Mutational analysis of a minibinder against a Dictyostelium bromodomain

The target was the bromodomain of the bromodomain and WD repeat-containing protein DDB_G0285837 from Dictyostelium discoideum.

Target sequence: EKIENLKKEMKEFLENDEITDIYSEPVDLKLYPLYIRFVPHPMDISTIIKRLESSYYRSLDAIYFDAKLIMIDAYVYNKPNTMVAKNSKLVFHRISDILKEA

Starting minibinder, 87 residues: MVEELRRKLPGFSPPERRLVEEFLRIVEALEEGRLPTLDDFATIIQKAKEALAESRSDEVIDIMADILEYLADEFPEQYAAYARSLQ

Predicted structure:
């Protein structure tokens, strides 16, 4: 029940909020082959949803940290005062709020 | 931010504490009218990014993100010079 509600809220966030655009899918390593050298633990919203669907997570904390990786990776790779980096922080906070409501 | 970081210093691991102390020295030099060197910027930016990527502590992650934001906001030309030096 908690997992189904989390899946629903996460899918609604992905579908309805423009801040998710660049964080919706994994970075394409064929287009950005050096990305992994700077970001060893890539994460995105679709990967979190897939992990929820496959019962990958054993705790809410594991979900929380995957969401925080989205922000971490953006701050590692991008200039921190760009809209890209700022939106990653908003994405993390929105997911954190979704988790708190569960 | 500066005073809160000083208060929290004893709670950091030794490498994180040294990084925060280095950041605080840069802020103090600015208050005295001195600009940090490019080497100072490169060191603290690179170490903050490394700590950000490796830490499992929420507090450390948030603090390192805040440090990077401060440096990019307050020293935009020096940050741009650092970014160019990576090429």
């Amino acid at each position: 029940e908690k997992i189904e509600n989390l899946k629903k809220e996460m899918k609604e966030f992905l579908e309805n909020d423009e801040i998710t655009d660049i964080y919706s899918e994994p970075v394409d390593l064929k287009l950005y082959p050096l990305y992994i050298r700077f970001v060893p633990h890539p994460m995105d919203i679709s990967t979190i949803i897939k992990r929820l669907e496959s019962s990958y997570y054993r705790s809410l904390d594991a979900i929380y940290f995957d969401a925080k990786l989205i922000m971490i990776d953006a701050y590692v790779y991008n200039k921190p005062n760009t809209m890209v980096a700022k939106n990653s922080k908003l994405v993390f906070h929105r997911i954190s709020d979704i988790l708190k409501e569960a | 931010m500066v005073e809160e970081l000083r208060r929290k210093l004893p709670g950091f691991s030794p490498p994180e504490r040294r990084l925060v102390e280095e950041f605080l020295r840069i802020v103090e030099a600015l208050e005295e009218g001195r600009l940090p060197t490019l080497d100072d910027f490169a060191t603290i930016i690179q170490k903050a990014k490394e700590a950000l990527a490796e830490s499992r502590s929420d507090e450390v992650i948030d603090i390192m993100a805040d440090i990077l934001e401060y440096l990019a906001d307050e020293f935009p030309e020096q940050y741009a010079a650092y970014a160019r030096s990576l090429q």

All structures and changes in binding described here were predicted by computation, and none was measured.

The first trial combined L52F and R56P. Binder L52, in helix 3, lay against target I72, Y75 and V76, while R56, in the following loop, grazed target F65. The model suggested that the pair greatly hindered recognition, and the starting design remained the incumbent. No reliable binding arrangement emerged. The aromatic ring may have fitted poorly, or proline may have distorted the loop.

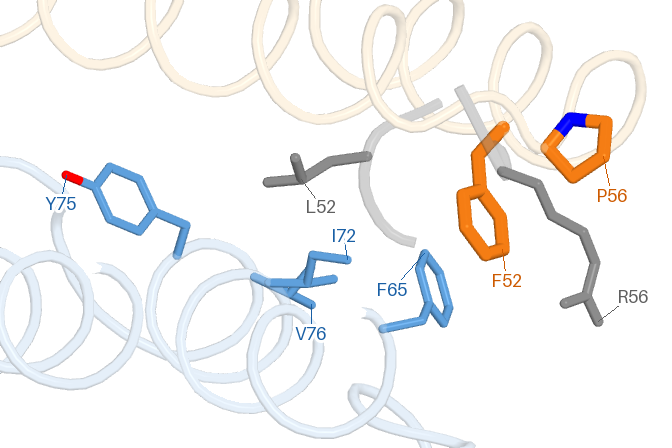
L52F and R56P overlaid on the earlier pose near target F65, I72, Y75 and V76, with old side chains in gray, new ones in orange and target residues in blue. Only one of the repeated predictions is pictured each time, with dashes for its possible hydrogen bonds; the description keeps to bonds found in a majority of the models.

The second trial introduced D58F and A72N in helix 4. D58 formed a hydrogen bond with target Y64 and a salt bridge with target K68, and A72 rested on target P80 and N81. Set against the incumbent, the variant was far inferior in predicted binding. Its placement was uncertain, leaving the lost negative charge and crowding at position 72 as possible causes.

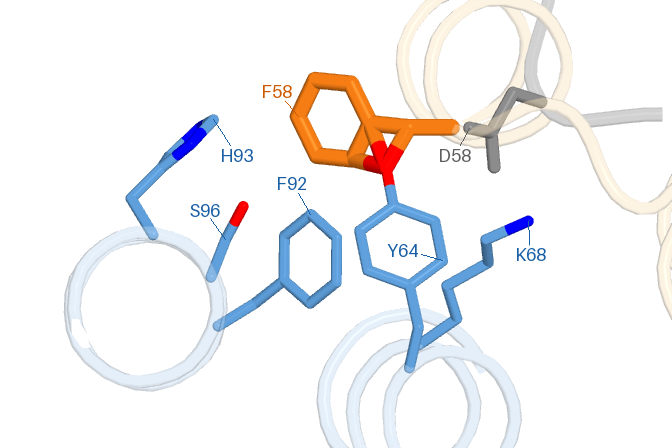
D58F with target Y64, K68, F92, H93 and S96.

The third trial tested K49F and D73Q. K49, in helix 3, donated a hydrogen bond to the backbone of target V76, and D73, in helix 4, hydrogen-bonded to target N81. The variant showed a loss of predicted affinity and no well-defined complex. Phenylalanine cannot replace lysine as a donor, although the longer, neutral glutamine may also have contributed.

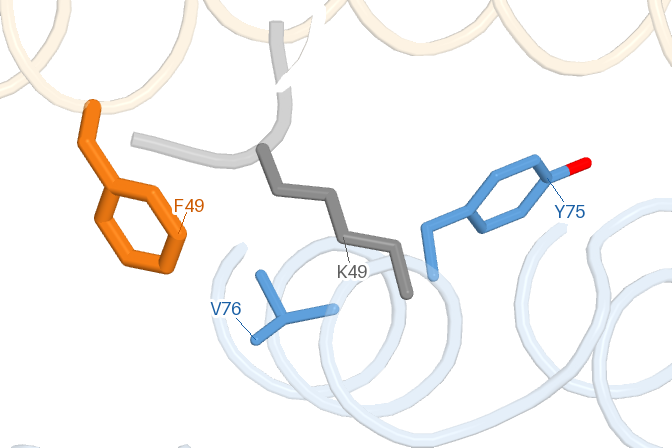
K49F overlaid on the earlier pose beside target Y75 and V76.

The fourth trial paired S55L with E69K. The loop residue S55 only brushed target F65, whereas E69, in helix 4, hydrogen-bonded to target Y75, touched P80 and formed a salt bridge with K89. The computed binding outlook was strongly negative, and the binder could not be placed reliably. Charge reversal probably turned attraction to target K89 into repulsion, though it was not tested alone.

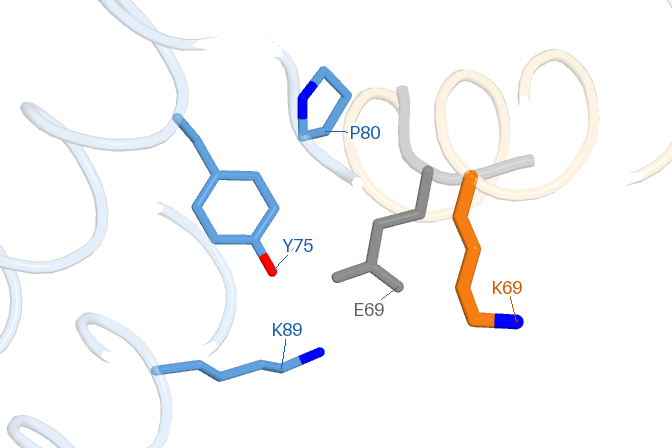
E69K overlaid on the earlier pose near target Y75, P80 and K89.

The fifth trial comprised A53R in helix 3 and E59D in helix 4. A53 scarcely reached target I72 and V76, and E59 had no persistent partner. The model suggested enhanced recognition, and both mutations passed into the incumbent. R53 lay against target P40 and V76, while D59 remained out of contact. The longer reach of arginine offered a plausible explanation, without excluding an indirect effect of E59D.

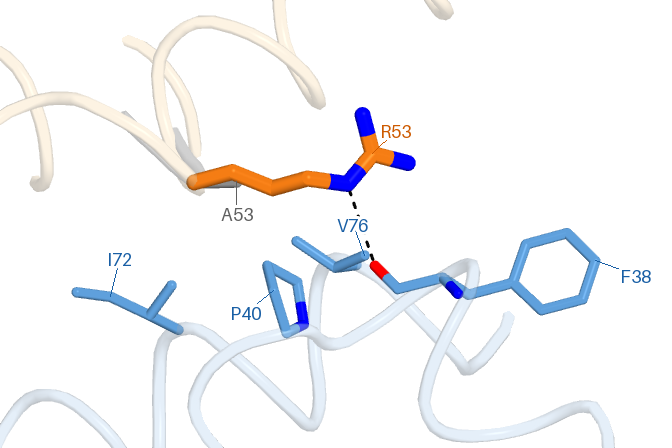
A53R with target F38, P40, I72 and V76.

The sixth trial applied K49T and R56I to this new incumbent, in which K49 touched target V76 and bonded to its backbone, and R56 leaned on target F65. In comparison, predicted binding was far inferior, and no dependable complex was obtained. Threonine was perhaps too short to reach the target backbone, and isoleucine may have suited the loop poorly.

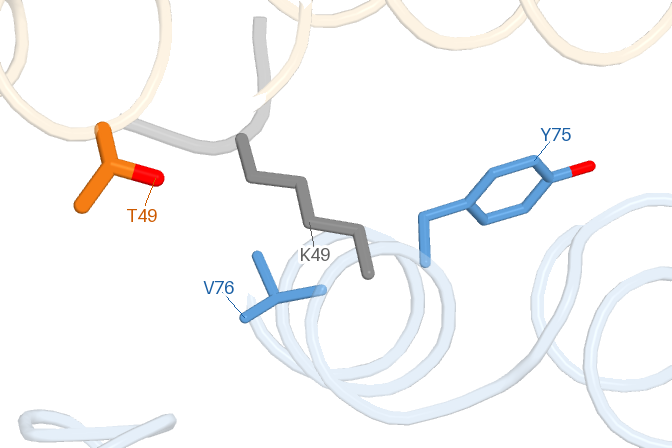
K49T overlaid on the earlier pose beside target Y75 and V76.

The seventh trial altered neighbours in helix 4 with I61N and D62Q. I61 sat against target K68 and I72, and D62 formed a salt bridge with the same lysine. Predicted affinity fell steeply. The bound geometry was unresolved, but giving up a hydrophobic contact and a charge pair together could account for the loss.

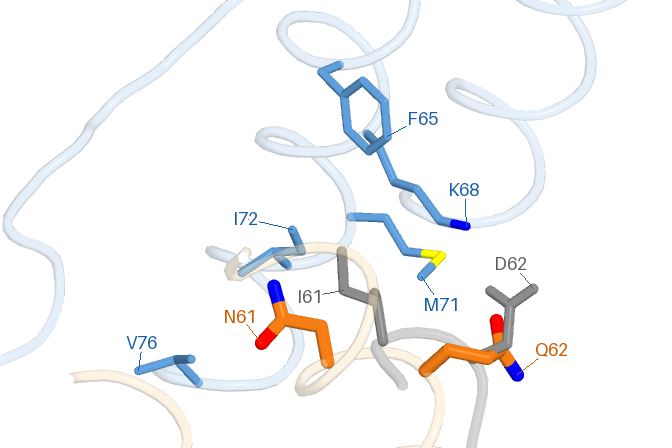
I61N and D62Q overlaid on the earlier pose near target F65, K68, M71, I72 and V76.

The eighth trial combined R53M and I61W. R53 contacted target P40 and V76, and I61 contacted target K68 and I72. The predicted outlook for binding was very poor, with no convincing orientation on the target. Since variants carrying asparagine and tryptophan had both fared badly, position 61 may have required a nonpolar side chain of moderate size, although each carried a second mutation.

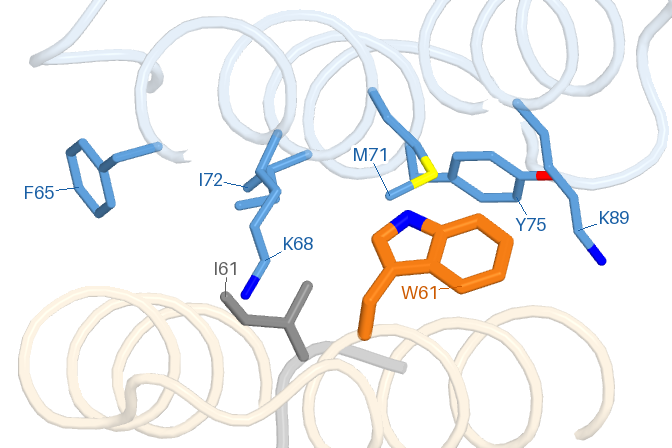
I61W with target F65, K68, M71, I72, Y75 and K89.

The ninth trial introduced A65F and E69K in helix 4. Both original residues lay against target Y75, and E69 also hydrogen-bonded to it and paired with target K89. The model suggested severely hindered recognition and did not settle on a complex. Repulsion from target K89 was again plausible, possibly compounded by a bulky ring where alanine had allowed a close approach.

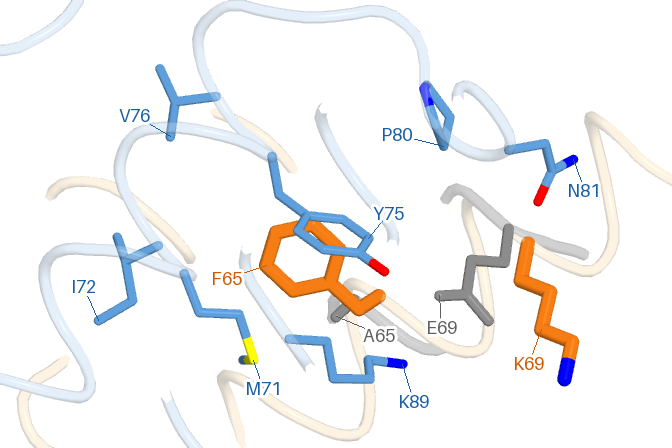
E69K and A65F overlaid on the earlier pose near target M71, I72, Y75, V76, P80, N81 and K89.

The tenth trial tested D62N and E69D, at the acidic residues paired with target K68 and K89, respectively. Against the incumbent, computed binding was far inferior, and the new contacts could not be assigned. One mutation removed a charge and the other shortened a side chain, so this face of helix 4 appeared sensitive to charge, reach or both.

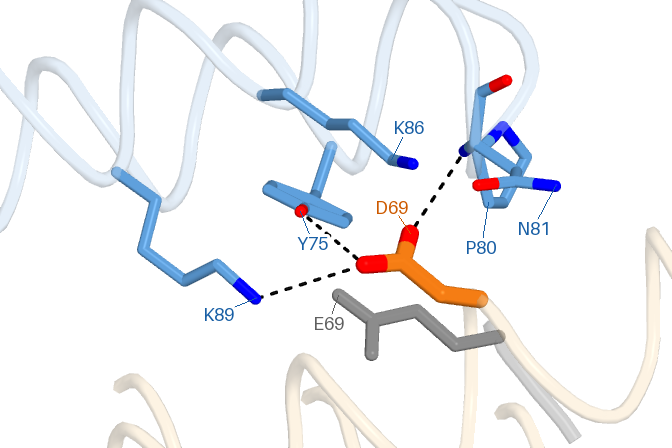
E69D with target Y75, P80, N81, K86 and K89.

The eleventh trial paired R56I with A65L, replacing residues that rested on target F65 and Y75, respectively. The variant lost predicted affinity. In a shifted pose, L65 contacted target M71, Y75 and K89, and I56 grazed target K68. Binder L52 moved from target V76 to F65, K68 and L69, while binder K49 lost its hydrogen bond and R53 left target P40. The larger leucine may have gained its contacts at the cost of displacing helix 3.

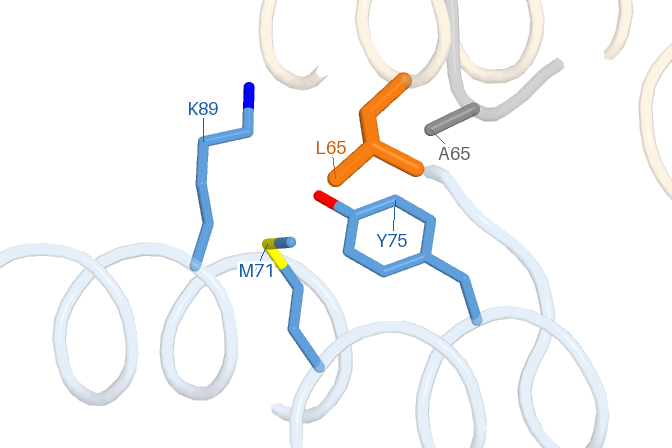
A65L with target M71, Y75 and K89.

The twelfth trial comprised E69M and D73Q. E69 engaged target Y75 and K89, whereas D73 by then made only marginal contact with target N81. The modelled binding outlook was strongly negative, and no trustworthy interface emerged. Methionine offers length without a carboxylate, so the result agreed with the lysine and aspartate variants in suggesting that position 69 needed both.

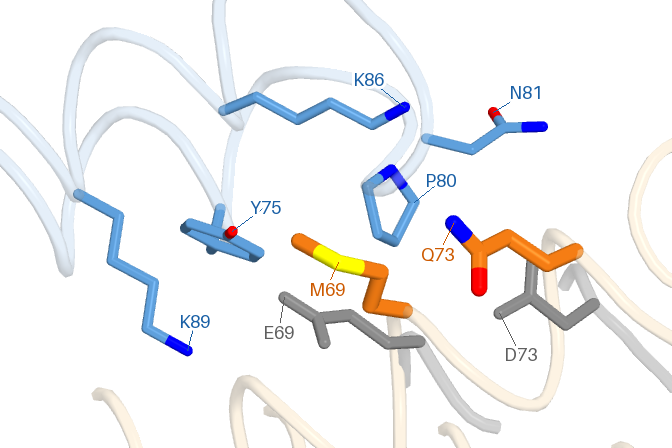
E69M and D73Q with target Y75, P80, N81, K86 and K89.

The thirteenth trial introduced L52M in helix 3 and A83R in helix 5. In the incumbent, L52 touched target V76, and A83 had no lasting contact. The model suggested enhanced recognition, and both mutations were retained. The binder shifted so that M52 lay against target M71 and I72, and R83 hydrogen-bonded to the backbone of target Y77. The backbones of binder M52, R53 and S55 all formed hydrogen bonds with target K68. R53 exchanged target P40 and V76 for I72, and K49 lost its bond to target V76. Flexible methionine may have let the end of helix 3 settle around the target lysine while arginine added a distant anchor, but their contributions could not be separated.

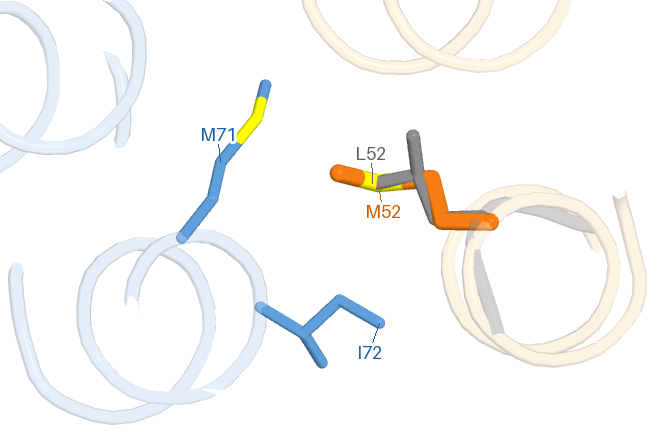
L52M with target M71 and I72, the old binder overlaid on the new pose.

The fourteenth trial combined L5I and K49Y. L5, in helix 1, made no regular contact with the target, and K49 still rested on target V76. Set against the incumbent, the variant was superior in predicted binding and replaced it. Y49 lay against target Y75 and V76 and hydrogen-bonded to the backbone of Y75, and the backbone of binder D58 gained a bond to target Y64. I5 stayed out of contact. Tyrosine probably suited the site by combining a broad ring with a hydrogen-bond donor, which neither phenylalanine nor threonine had offered, though those were tested in earlier designs with other mutations.

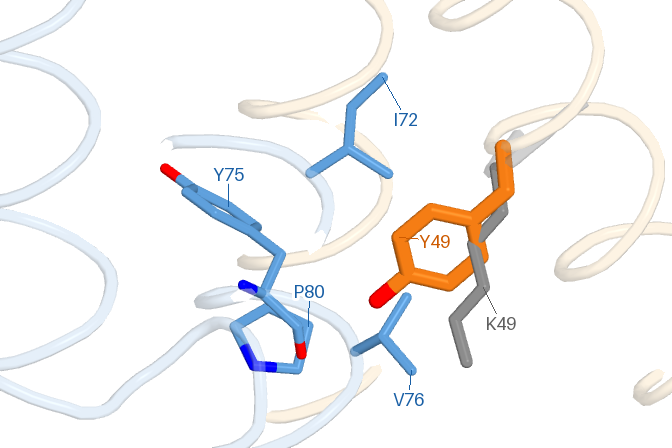
K49Y with target I72, Y75, V76 and P80.

The fifteenth trial tested P15S and R56P. P15, in helix 2, had no stable target contact, while R56 now formed a salt bridge with target D61. A large loss of affinity was predicted. The backbone of P56 bonded to target K68, but the salt bridge disappeared, as did the bond from M52 to that lysine. Binder Y49 left target Y75 for P40 and H41, and binder I45 met target V76. Proline, also present in the first trial, may have removed a useful charge and reshaped the loop that positioned helix 3.

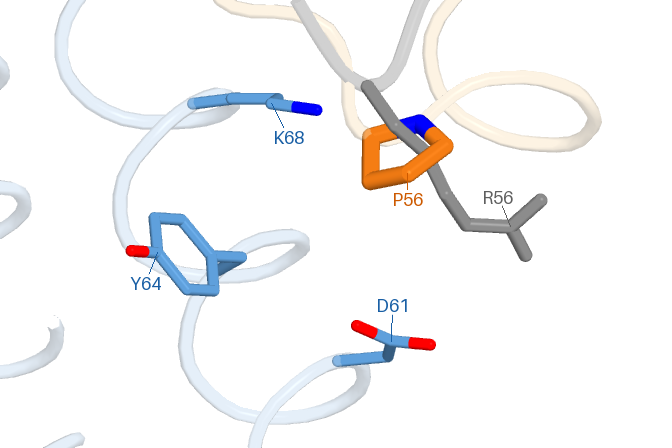
R56P with target D61, Y64 and K68.

The sixteenth trial introduced D58R and Y70W in helix 4. D58 hydrogen-bonded to target Y64 and S96, touched F92 and formed a salt bridge with K100, whereas binder Y70 had no consistent partner. The predicted binding outlook was strongly negative. The pose shifted, with R58 lying against target Y64 and forming a salt bridge with target D61, and W70 remaining unengaged. Y49 moved from target Y75 to P40 and H41, M52 lost its bond to target K68, and I45 reached target V76. The new charge pair apparently did not compensate for the network lost with aspartate.

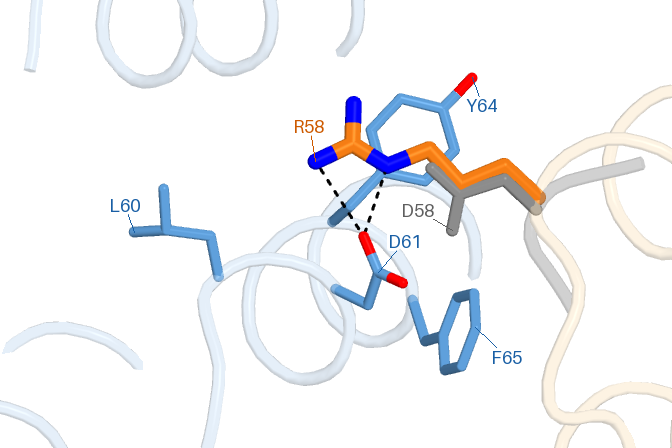
D58R with target L60, D61, Y64 and F65, the old binder overlaid on the new pose.

The seventeenth trial paired D58R with A80E in helix 5. D58 had the partners just described, and A80 had no steady one. The model suggested hindered recognition. R58 again paired with target D61 in a shifted pose, and the bonds from Y49 to target Y75 and from M52 to target K68 were lost, with Y49 instead meeting target P40, H41 and L69. E80 lay against target K79, where its opposite charge may have softened the loss.

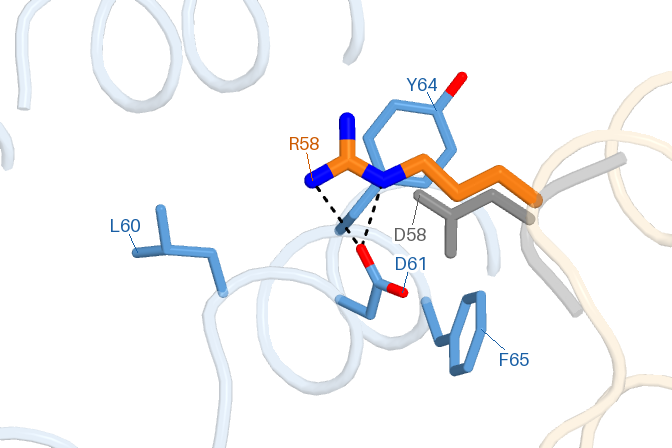
D58R beside target L60, D61, Y64 and F65, with the old binder superposed on the new pose.

The eighteenth trial combined D58R with E74D in helix 4, replacing the partner of target K100 and a glutamate without sustained contact. Compared with the incumbent, predicted binding was far inferior. D74 remained unengaged, R58 turned to target D61 and Y64, and the binder shifted, with the same losses at Y49 and M52. The recurrence of this pattern beside different accompanying mutations implicated D58R as the common cause.

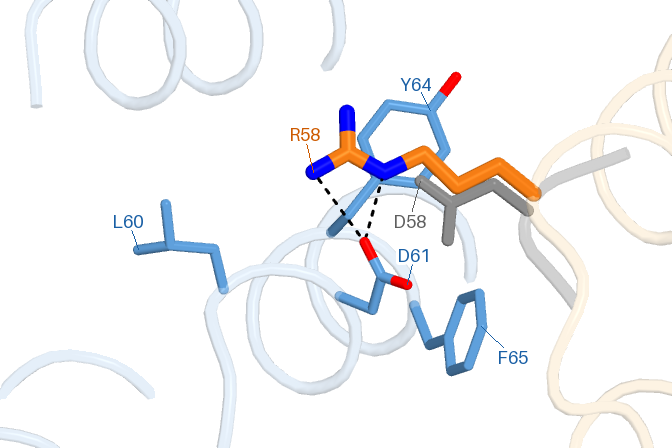
D58R near target L60, D61, Y64 and F65, with the old binder placed on the new pose.

The best design was therefore that of the fourteenth trial. It carried L5I, K49Y, L52M, A53R, E59D and A83R, had a confidently modelled interface, and was predicted to bind far better than the starting design.

Final sequence: MVEEIRRKLPGFSPPERRLVEEFLRIVEALEEGRLPTLDDFATIIQKAYEAMRESRSDDVIDIMADILEYLADEFPEQYAAYRRSLQ

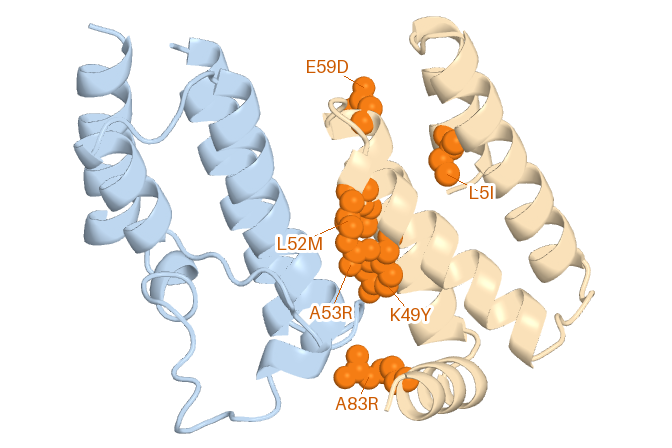
The final complex, with the target in pale blue, the binder in pale orange and side chains that differ from the start as orange spheres.

Taken together, the predictions favored an acidic helix 4 with compact nonpolar residues between its charges, although paired mutations left each positional preference an inference. Binder D58 engaged target Y64, S96 and K100, D62 bonded to target H93, and D66 and E69 paired with target K89, the glutamate also reaching target Y75. Binder I61 supplied a medium-sized hydrophobic group against target Y64, K68, M71 and F92, and the small A65 sat on target Y75. Binder L68, A72, D73 and Y79 covered the target loop at P80 and N81.

Around this helix, the predictions favored an aromatic hydrogen-bond donor at binder position 49, a flexible hydrophobic residue at 52, and arginines at 53, 56 and 83 to reach target I72, D61 and the backbone of V76 and Y77, respectively. They also favored a binder backbone that held target K68 at the end of helix 3. They disfavored designs with a positive charge at binder position 58 or 69, a shorter or neutral residue at 69, an amide at 62, a polar or very large residue at 61, added bulk at 65, or proline or isoleucine at 56.